# Nanobody mutations against a Chloroflexota response regulatory domain

The target is a response regulatory domain-containing protein from Chloroflexota.

Target sequence: MDKVILIVEDDTGLWSMYRHVLRDCTYPLLFARSGDEALTALETKQPVLIFLDIRLPIVSGEDILEKIHQEPRLISTPVVVTTSMREDDIHIPGSYYLRKPIRPETIRDYAERLLHINA

Starting nanobody, numbered sequentially along the chain: QVQLVESGGGLVQAGGSLRLSCAASGNTFNILSMGWYRQTPGSQRELVATILLFPVNYAGNTNYVDSVKGRFTISGDNAKNTVYLQMSSLKPEDTAVYYCNLKRRDLDGDRDYDYWGQGTQVTVSS

Backbone model:
């Protein structure tokens, strides 16, 4: 399976930010606009890092997280969740969370740490 | 707020083994690393081992101080928010209070926070 950085974000205006910030990464970027597209990507690709908007139409980001956690092939893939939630409302342990609005330098820092790009 | 509780310390003869545990509770998201430090009276706290933690079953990078390489192993159980330090071939110079450390990042990505446990005593007799 091809290795990718998967970005699940229905706001396509943010895709340019992800392309710019992650331009030096060695993995190709794959964008999904919905939970359905994300599920298809998870079945056909091997993500090495996932950026996931928790608020998605139809299939929620929380449902996507649960499917990732249930799949042995995906269980070790780091996931960075973007959210408007408050800290006290976050109940899914072991996940990485960033508050919206997303800052480009923070996306770059998380990618570097989770992919060990600057080791 | 994050709380860390260490356990598993005690008295052991040289050459023996101990397994330390550290359970984290509270705001246990955005964890960058967990680790073990040790301190003897009159000295600064010394790094022993660190591990990068990820949401589930990721084999995180580990790092050890030279004096414990090959004898100590750090590991994690993400389902329990717990890390372990398996200590083998213990020497009298390993005698110290062992502290668990957790580093996490806030939701905005602006600041890292360090949290420390209360410590557990390890005593290695000759």
């Amino acid at each position: 399976m091809d290795k990718v950085i998967l970005i699940v974000e229905d706001d396509t205006g943010l895709w340019s930010m992800y392309r710019h910030v992650l331009r030096d990464c060695t993995y190709p970027l794959l964008f999904a606009r919905s939970g359905d597209e994300a599920l298809t990507a998870l079945e056909t690709k091997q993500p090495v890092l996932i950026f996931l908007d928790i608020r998605l139409p139809i299939v929620s980001g929380e449902d996507i997280l649960e499917k990732i956690h249930q799949e042995p092939r995906l269980i070790s893939t780091p996931v960075v969740v973007t959210t408007s939630m408050r800290e006290d409302d976050i109940h899914i342990p072991g996940s990485y969370y960033l508050r919206k609005p997303i800052r480009p330098e923070t996306i770059r820092d998380y990618a570097e740490r989770l992919l060990h790009i600057n080791a | 707020q994050v709380q860390l509780v260490e356990s598993g310390g005690g008295l052991v003869q040289a050459g023996g083994s101990l397994r330390l545990s550290c359970a984290a509770s509270g705001n246990t998201f955005n964890i960058l690393s967990m680790g073990w430090y040790r301190q003897t009276p009159g000295s600064q706290r010394e790094l022993v081992a660190t591990i990068l933690l990820f949401p589930v079953n990721y084999a995180g990078n580990t790092n050890y101080v030279d004096s414990v390489k090959g004898r100590f192993t750090i590991s994690g159980d993400n389902a329990k928010n717990t890390v372990y330090l398996q200590m083998s071939s213990l020497k009298p110079e390993d005698t110290a209070v062992y502290y668990c450390n957790l580093k996490r990042r806030d939701l905005d990505g602006d600041r890292d926070y360090d949290y420390w446990g209360q410590g557990t005593q390890v005593t290695v007799s000759s």

All structures and binding outcomes here are computational predictions, and none has been measured.

## N30L

Problem: The starting nanobody is the first baseline. What happens when its CDR1 receives N30L?

Solution: The variant scores far below the baseline. The binder's N30 forms a hydrogen bond to the backbone of target Y97, in a strand, whereas with L30 the complex can no longer be modelled with confidence. Leucine is similar in size but has no polar side-chain atoms, so losing that bond is a likely cause. N30 stays.

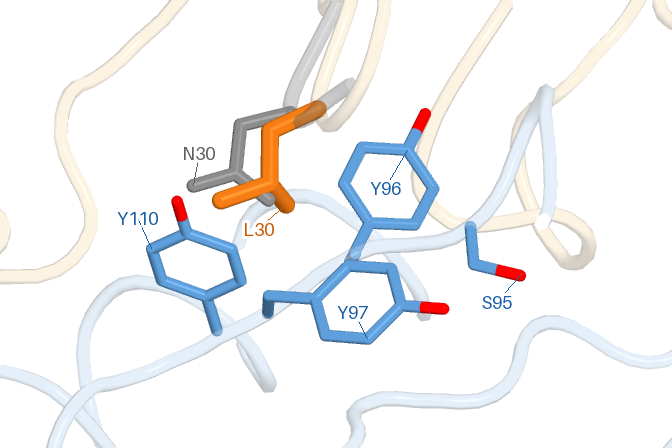
N30L laid onto the earlier design's pose near target S95, Y96, Y97 and Y110, with the old side chain gray, the new one orange and target residues blue. Dashes in these pictures mark polar contacts in a single prediction; a bond that most other predictions lack is treated as absent in the text.

## N30D

Problem: How does aspartate compare at the same CDR1 position, in N30D?

Solution: Predicted affinity decreases sharply, and no reliable binding pose emerges. Aspartate has nearly the shape of asparagine, but it carries a negative charge and lacks the amide's hydrogen-bond donor. This suggests that shape alone cannot sustain the link to the target's Y97 backbone. The baseline is unchanged.

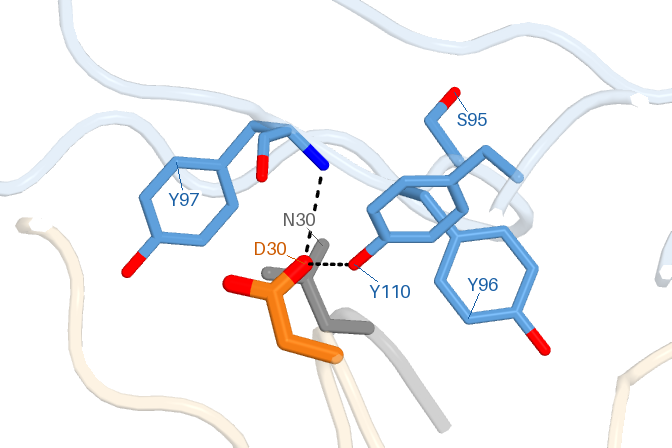
N30D beside target S95, Y96, Y97 and Y110.

## F29E

Problem: One position earlier in CDR1, what does F29E do?

Solution: It scores below the baseline and is dropped. The binder's F29 rests against target E87, I90 and Y97, while the placement of the E29 variant is uncertain. Glutamate would bring a negative charge close to E87 and offer little nonpolar surface to I90 and Y97, either of which could account for the loss.

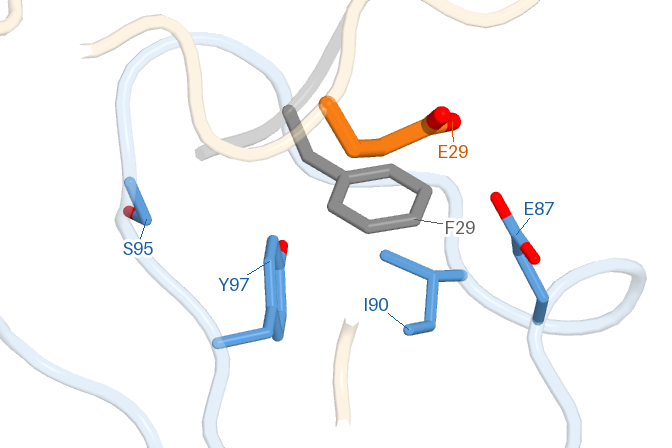
F29E with target E87, I90, S95 and Y97.

## F29L

Problem: And if that phenylalanine becomes leucine, in F29L?

Solution: Predicted affinity increases, and F29L enters the baseline. The binder's L29 meets the same target residues as before, E87, I90 and Y97, so the site appears to accept a nonpolar side chain without a ring. The contacts do not explain the gain, since binder R105 actually loses touch with target Y110, and binder L107 with target I90.

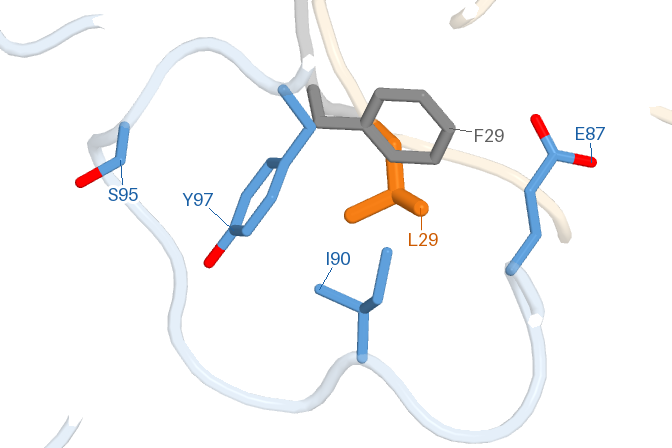
F29L with target E87, I90, S95 and Y97.

## N57T

Problem: With L29 in place, how does the CDR2 mutation N57T fare?

Solution: The variant scores below the baseline. The binder's N57 only grazes target S76, P78 and L114, and T57 makes no lasting contact. Threonine branches close to the backbone and might alter the loop's shape, but such faint contacts leave the cause unclear. N57 is retained.

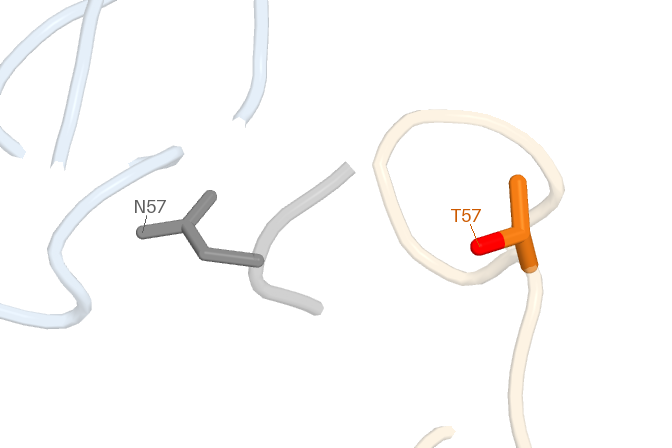
N57T, with the old binder laid onto the new pose and no target residue near enough to draw.

## L53N

Problem: Also in CDR2, what follows from L53N?

Solution: Predicted affinity increases greatly, making this variant the baseline. The binder's L53 had no persistent contact in the preceding baseline, but N53 hydrogen-bonds to target Y96 and lies against target I117. Binder L32, L52 and R105 gain contacts with target R113, I117 and Y110 respectively, although binder F54 leaves target Y96. A compact polar side chain seems to help the loops settle against the target's helix.

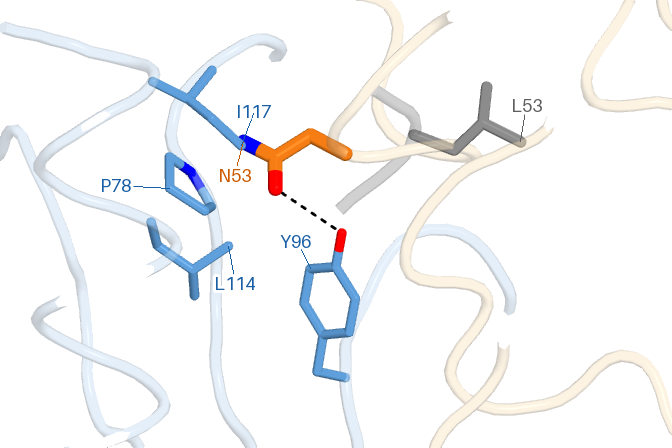
L53N near target P78, Y96, L114 and I117, with the old binder laid onto the new pose.

## N30W

Problem: The baseline now carries F29L and L53N. What is the effect of N30W in CDR1?

Solution: This variant scores far below the baseline and is set aside. The binder's N30 now nestles against target Y96 and Y97 while bonding to the Y97 backbone, but W30 yields no dependable pose. Tryptophan can donate a hydrogen bond, though its bulky rings probably cannot put the donor where the amide sits.

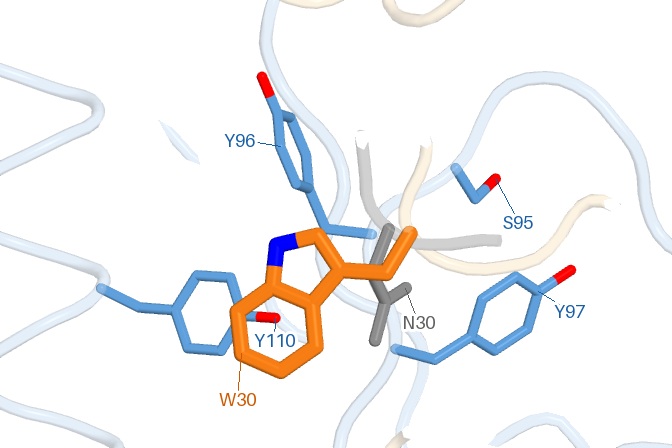
N30W beside target S95, Y96, Y97 and Y110.

## R105Y

Problem: Turning to CDR3, where does R105Y stand relative to the baseline?

Solution: Far below it, so R105 stays. This binder arginine leans on target Y110, close to the like charge of target R113. Y105 removes that charge, touches both residues and hydrogen-bonds to R113, and binder N30 gains a bond to Y110. However, binder V56 loses target S76, and binder L107 loses target I90. The local gains may come at the cost of fit elsewhere, though the contacts do not account for so large a drop.

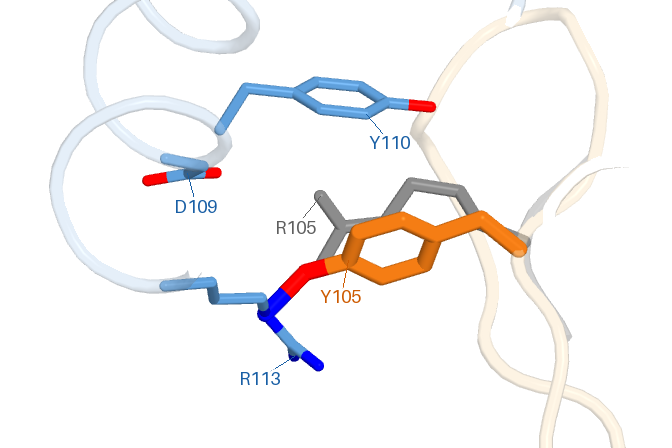
R105Y with target D109, Y110 and R113.

## P55Y

Problem: What does P55Y in CDR2 do to predicted affinity?

Solution: It increases, and P55Y is carried forward. The binder's P55 reaches only target G94, whereas Y55 spreads across G94, S95 and Y96, where a loop runs into a strand. Binder N53 switches its hydrogen bond from target Y96 to R113, and binder L52 trades contact with target I117 for a backbone bond to R113. The broad ring probably helps, as may freeing the loop from proline's constraint.

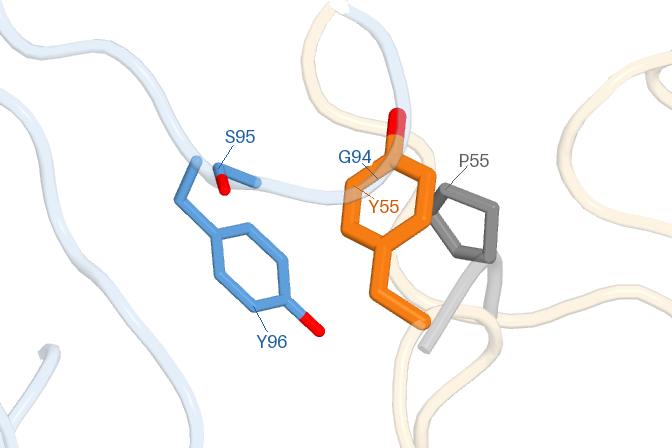
P55Y with target G94, S95 and Y96.

## Y58S

Problem: Starting from F29L, L53N and P55Y, how does the CDR2 mutation Y58S compare?

Solution: The variant scores about level with the baseline, which keeps Y58. That binder tyrosine touches target I117, while the much smaller S58 has no consistent partner. Binder V56 also loses its contact with target S76. These interactions apparently contribute little, a reminder that a visible contact need not be an important one.

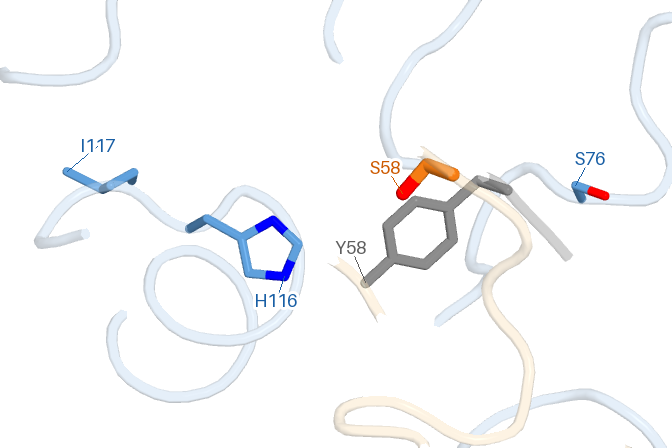
Y58S near target S76, H116 and I117.

## I31W

Problem: Back in CDR1, what comes of I31W?

Solution: Predicted affinity decreases steeply, and I31 is kept. Both isoleucine and tryptophan merely brush target Y96, so the explanation probably lies elsewhere. Binder L32, L52 and N53 all lose their interactions with target R113, while N53 picks up target Y96 and binder L29 picks up target Y97. The large ring may displace neighbouring loop residues from the target's helix.

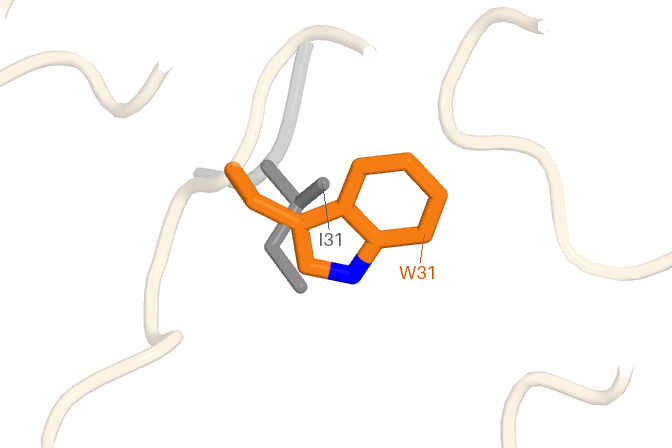
I31W, with no target residue near enough to draw.

## L52D

Problem: How does the nanobody respond to L52D in CDR2?

Solution: It scores below the baseline, so L52 remains. The backbone of binder L52 hydrogen-bonds to target R113. Aspartate could in principle pair with that arginine, yet D52 hardly reaches it. Binder N57 also loses its backbone bond to target S76, and binder L107 its contact with target Y97. The leucine side chain may help hold the loop in a shape that presents its backbone to the target.

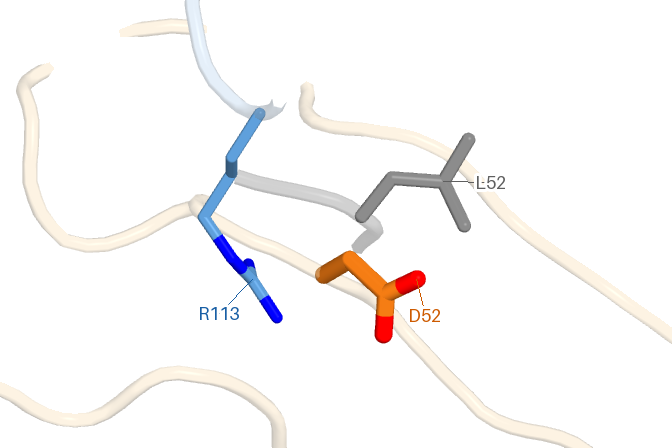
L52D beside target R113.

## N53Y

Problem: What happens when CDR2 position 53 takes a tyrosine, in N53Y?

Solution: A large decrease in predicted affinity rules this variant out. The binder's Y53 touches target R113 and I117 but lacks the hydrogen bond that N53 makes to R113. Binder L52 loses its bond to R113 too, and binder L32 and L107 come away from target Y96 and Y97 respectively. A salt bridge gained between binder R105 and target D109 does not compensate. Together with the leucine result, this points to a preference for a small hydrogen-bonding side chain.

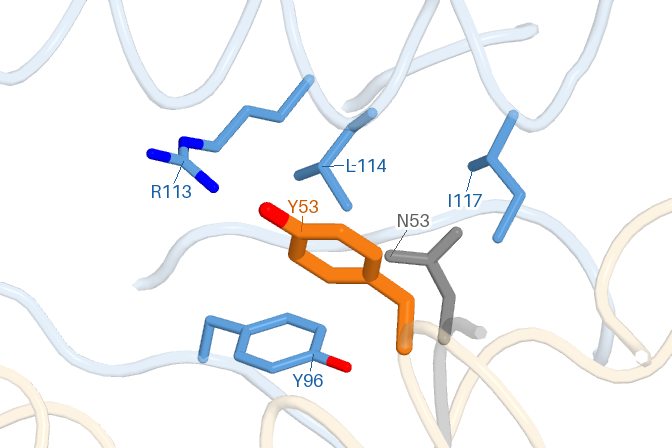
N53Y with target Y96, R113, L114 and I117.

## N30V

Problem: How does valine fare at CDR1 position 30, in N30V?

Solution: The variant scores far below the baseline, with no trustworthy pose, and is discarded. Valine is compact, but its branched hydrocarbon cannot reproduce the bond from binder N30 to the target's Y97 backbone. Excess bulk is therefore unlikely to be the only difficulty at this position.

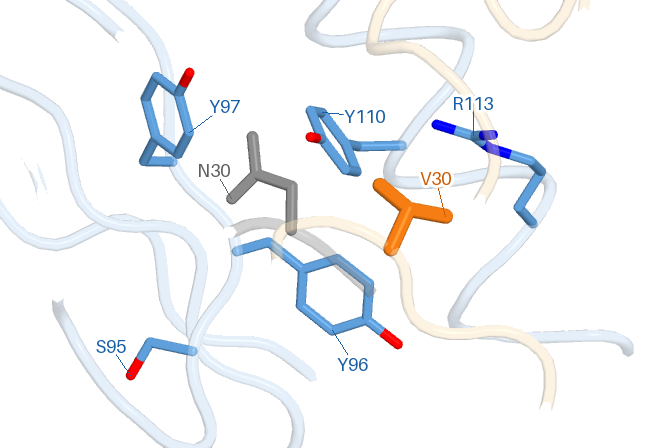
N30V beside target S95, Y96, Y97, Y110 and R113.

## N30K

Problem: What about lysine at the same position, in N30K?

Solution: Predicted affinity decreases greatly, and the baseline stands. The contacts of binder N30 with target Y96 and Y97 give way to an uncertain pose. Lysine can donate hydrogen bonds, but from the charged tip of a long, flexible chain, which probably suits the Y97 backbone less well than a short, neutral amide.

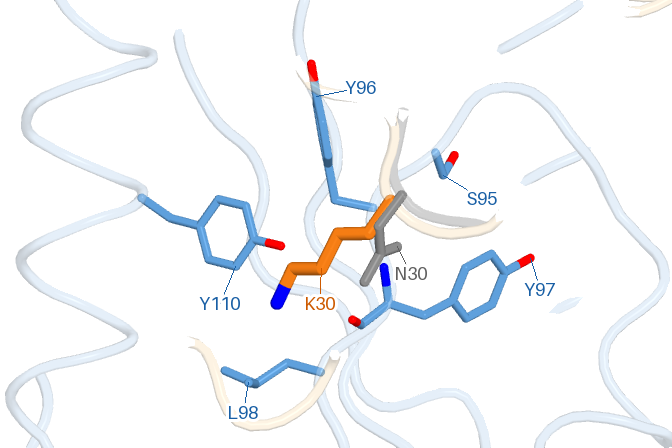
N30K laid onto the earlier design's pose near target S95, Y96, Y97, L98 and Y110.

## L32S

Problem: What is the effect of L32S in CDR1?

Solution: It scores below the baseline, and L32 is retained. This binder leucine spans target Y96 on the strand and R113 on the helix, whereas S32 only skims R113. Binder L52 loses its backbone bond to R113, and binder R105 and L107 lose target Y110 and I90 respectively. Leucine's nonpolar bulk appears to fill a space that serine cannot, supporting the surrounding contacts.

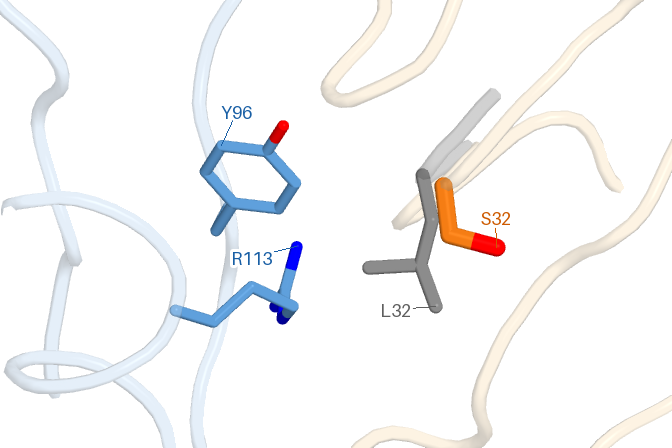
L32S with target Y96 and R113.

## N30H

Problem: Where does the CDR1 mutation N30H score?

Solution: Far below the baseline, which keeps N30. Histidine can both donate and accept hydrogen bonds, as asparagine does, yet H30 leaves the binding pose unresolved. Its ring is larger and places the polar atoms differently. The fit against target Y96 and Y97 seems to demand a particular geometry as well as polarity.

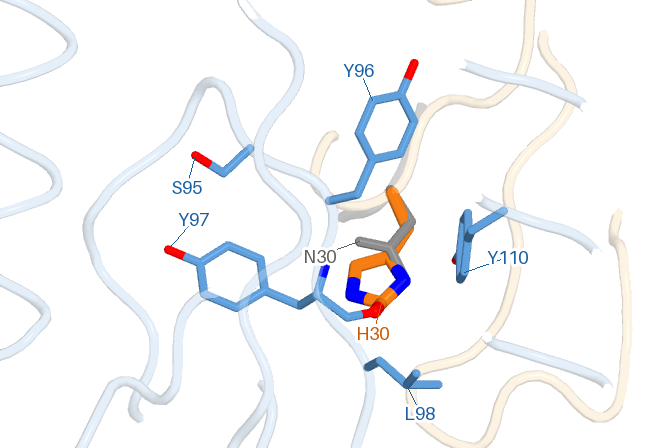
N30H beside target S95, Y96, Y97, L98 and Y110.

## Y55N

Problem: How does Y55N in CDR2 compare with the baseline?

Solution: Predicted affinity decreases, so Y55 stays. The binder's N55 keeps contact with target Y96 and hydrogen-bonds to the backbone of target S95, but no longer covers G94. Binder I31 gains a backbone bond to target Y96 and binder Y58 reaches target S76, while binder L52 loses its bond to target R113. Since tyrosine scores above both proline and asparagine, broad coverage of this patch seems more useful than an added hydrogen bond.

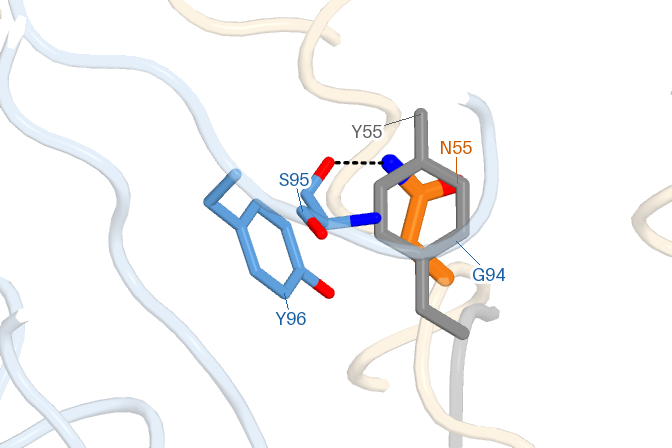
Y55N with target G94, S95 and Y96.

## The resulting design

The best design combines F29L, L53N and P55Y. It scores far above the starting nanobody, and its interface is predicted with confidence.

Final sequence: QVQLVESGGGLVQAGGSLRLSCAASGNTLNILSMGWYRQTPGSQRELVATILNFYVNYAGNTNYVDSVKGRFTISGDNAKNTVYLQMSSLKPEDTAVYYCNLKRRDLDGDRDYDYWGQGTQVTVSS

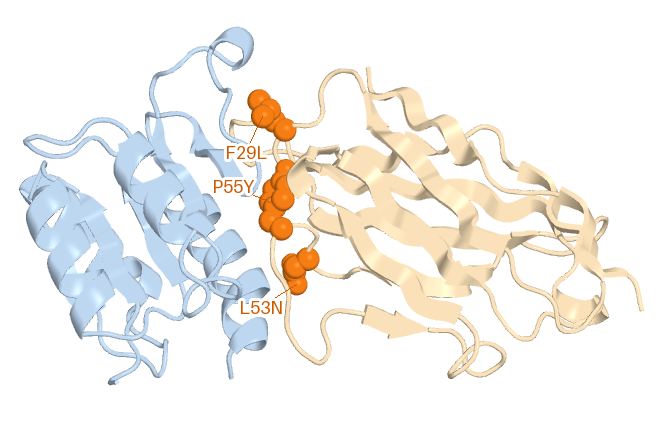
The final complex, with the target pale blue, the binder pale orange and the side chains that differ from the start as orange spheres.

## What this target asks of a binder

At the target's Y96–Y97 strand, the predictions most clearly favor asparagine at binder position 30, bonded to the Y97 backbone. Every replacement tried scores far lower. They also favor leucine at binder position 29 against target E87 and I90, leucine at 32 between target Y96 and R113, and a broad tyrosine ring at 55 over target G94 to Y96.

At the target's helix, they favor the compact, polar binder N53 next to R113 and I117, binder L52 with its backbone bonded to R113, and binder R105 against Y110. Binder N57 is preferred to threonine, while the ring at 58 appears dispensable.

The modelled interface also includes salt bridges from binder R104, D108 and D110 to target E87, R99 and R103 respectively. Binder N27 hydrogen-bonds to target E87, and binder L107 lies among target E87, I90, Y97 and R99, pairing backbones with R99. None of these binder positions is mutated here, so their importance is untested.

The predictions argue against acidic side chains at binder positions 29 and 52, serine at 32, and bulky aromatics at 31, 53 and 105. Several lower-scoring variants gain a hydrogen bond or salt bridge while losing contacts elsewhere, often with target R113, so each mutation is best judged across the whole interface.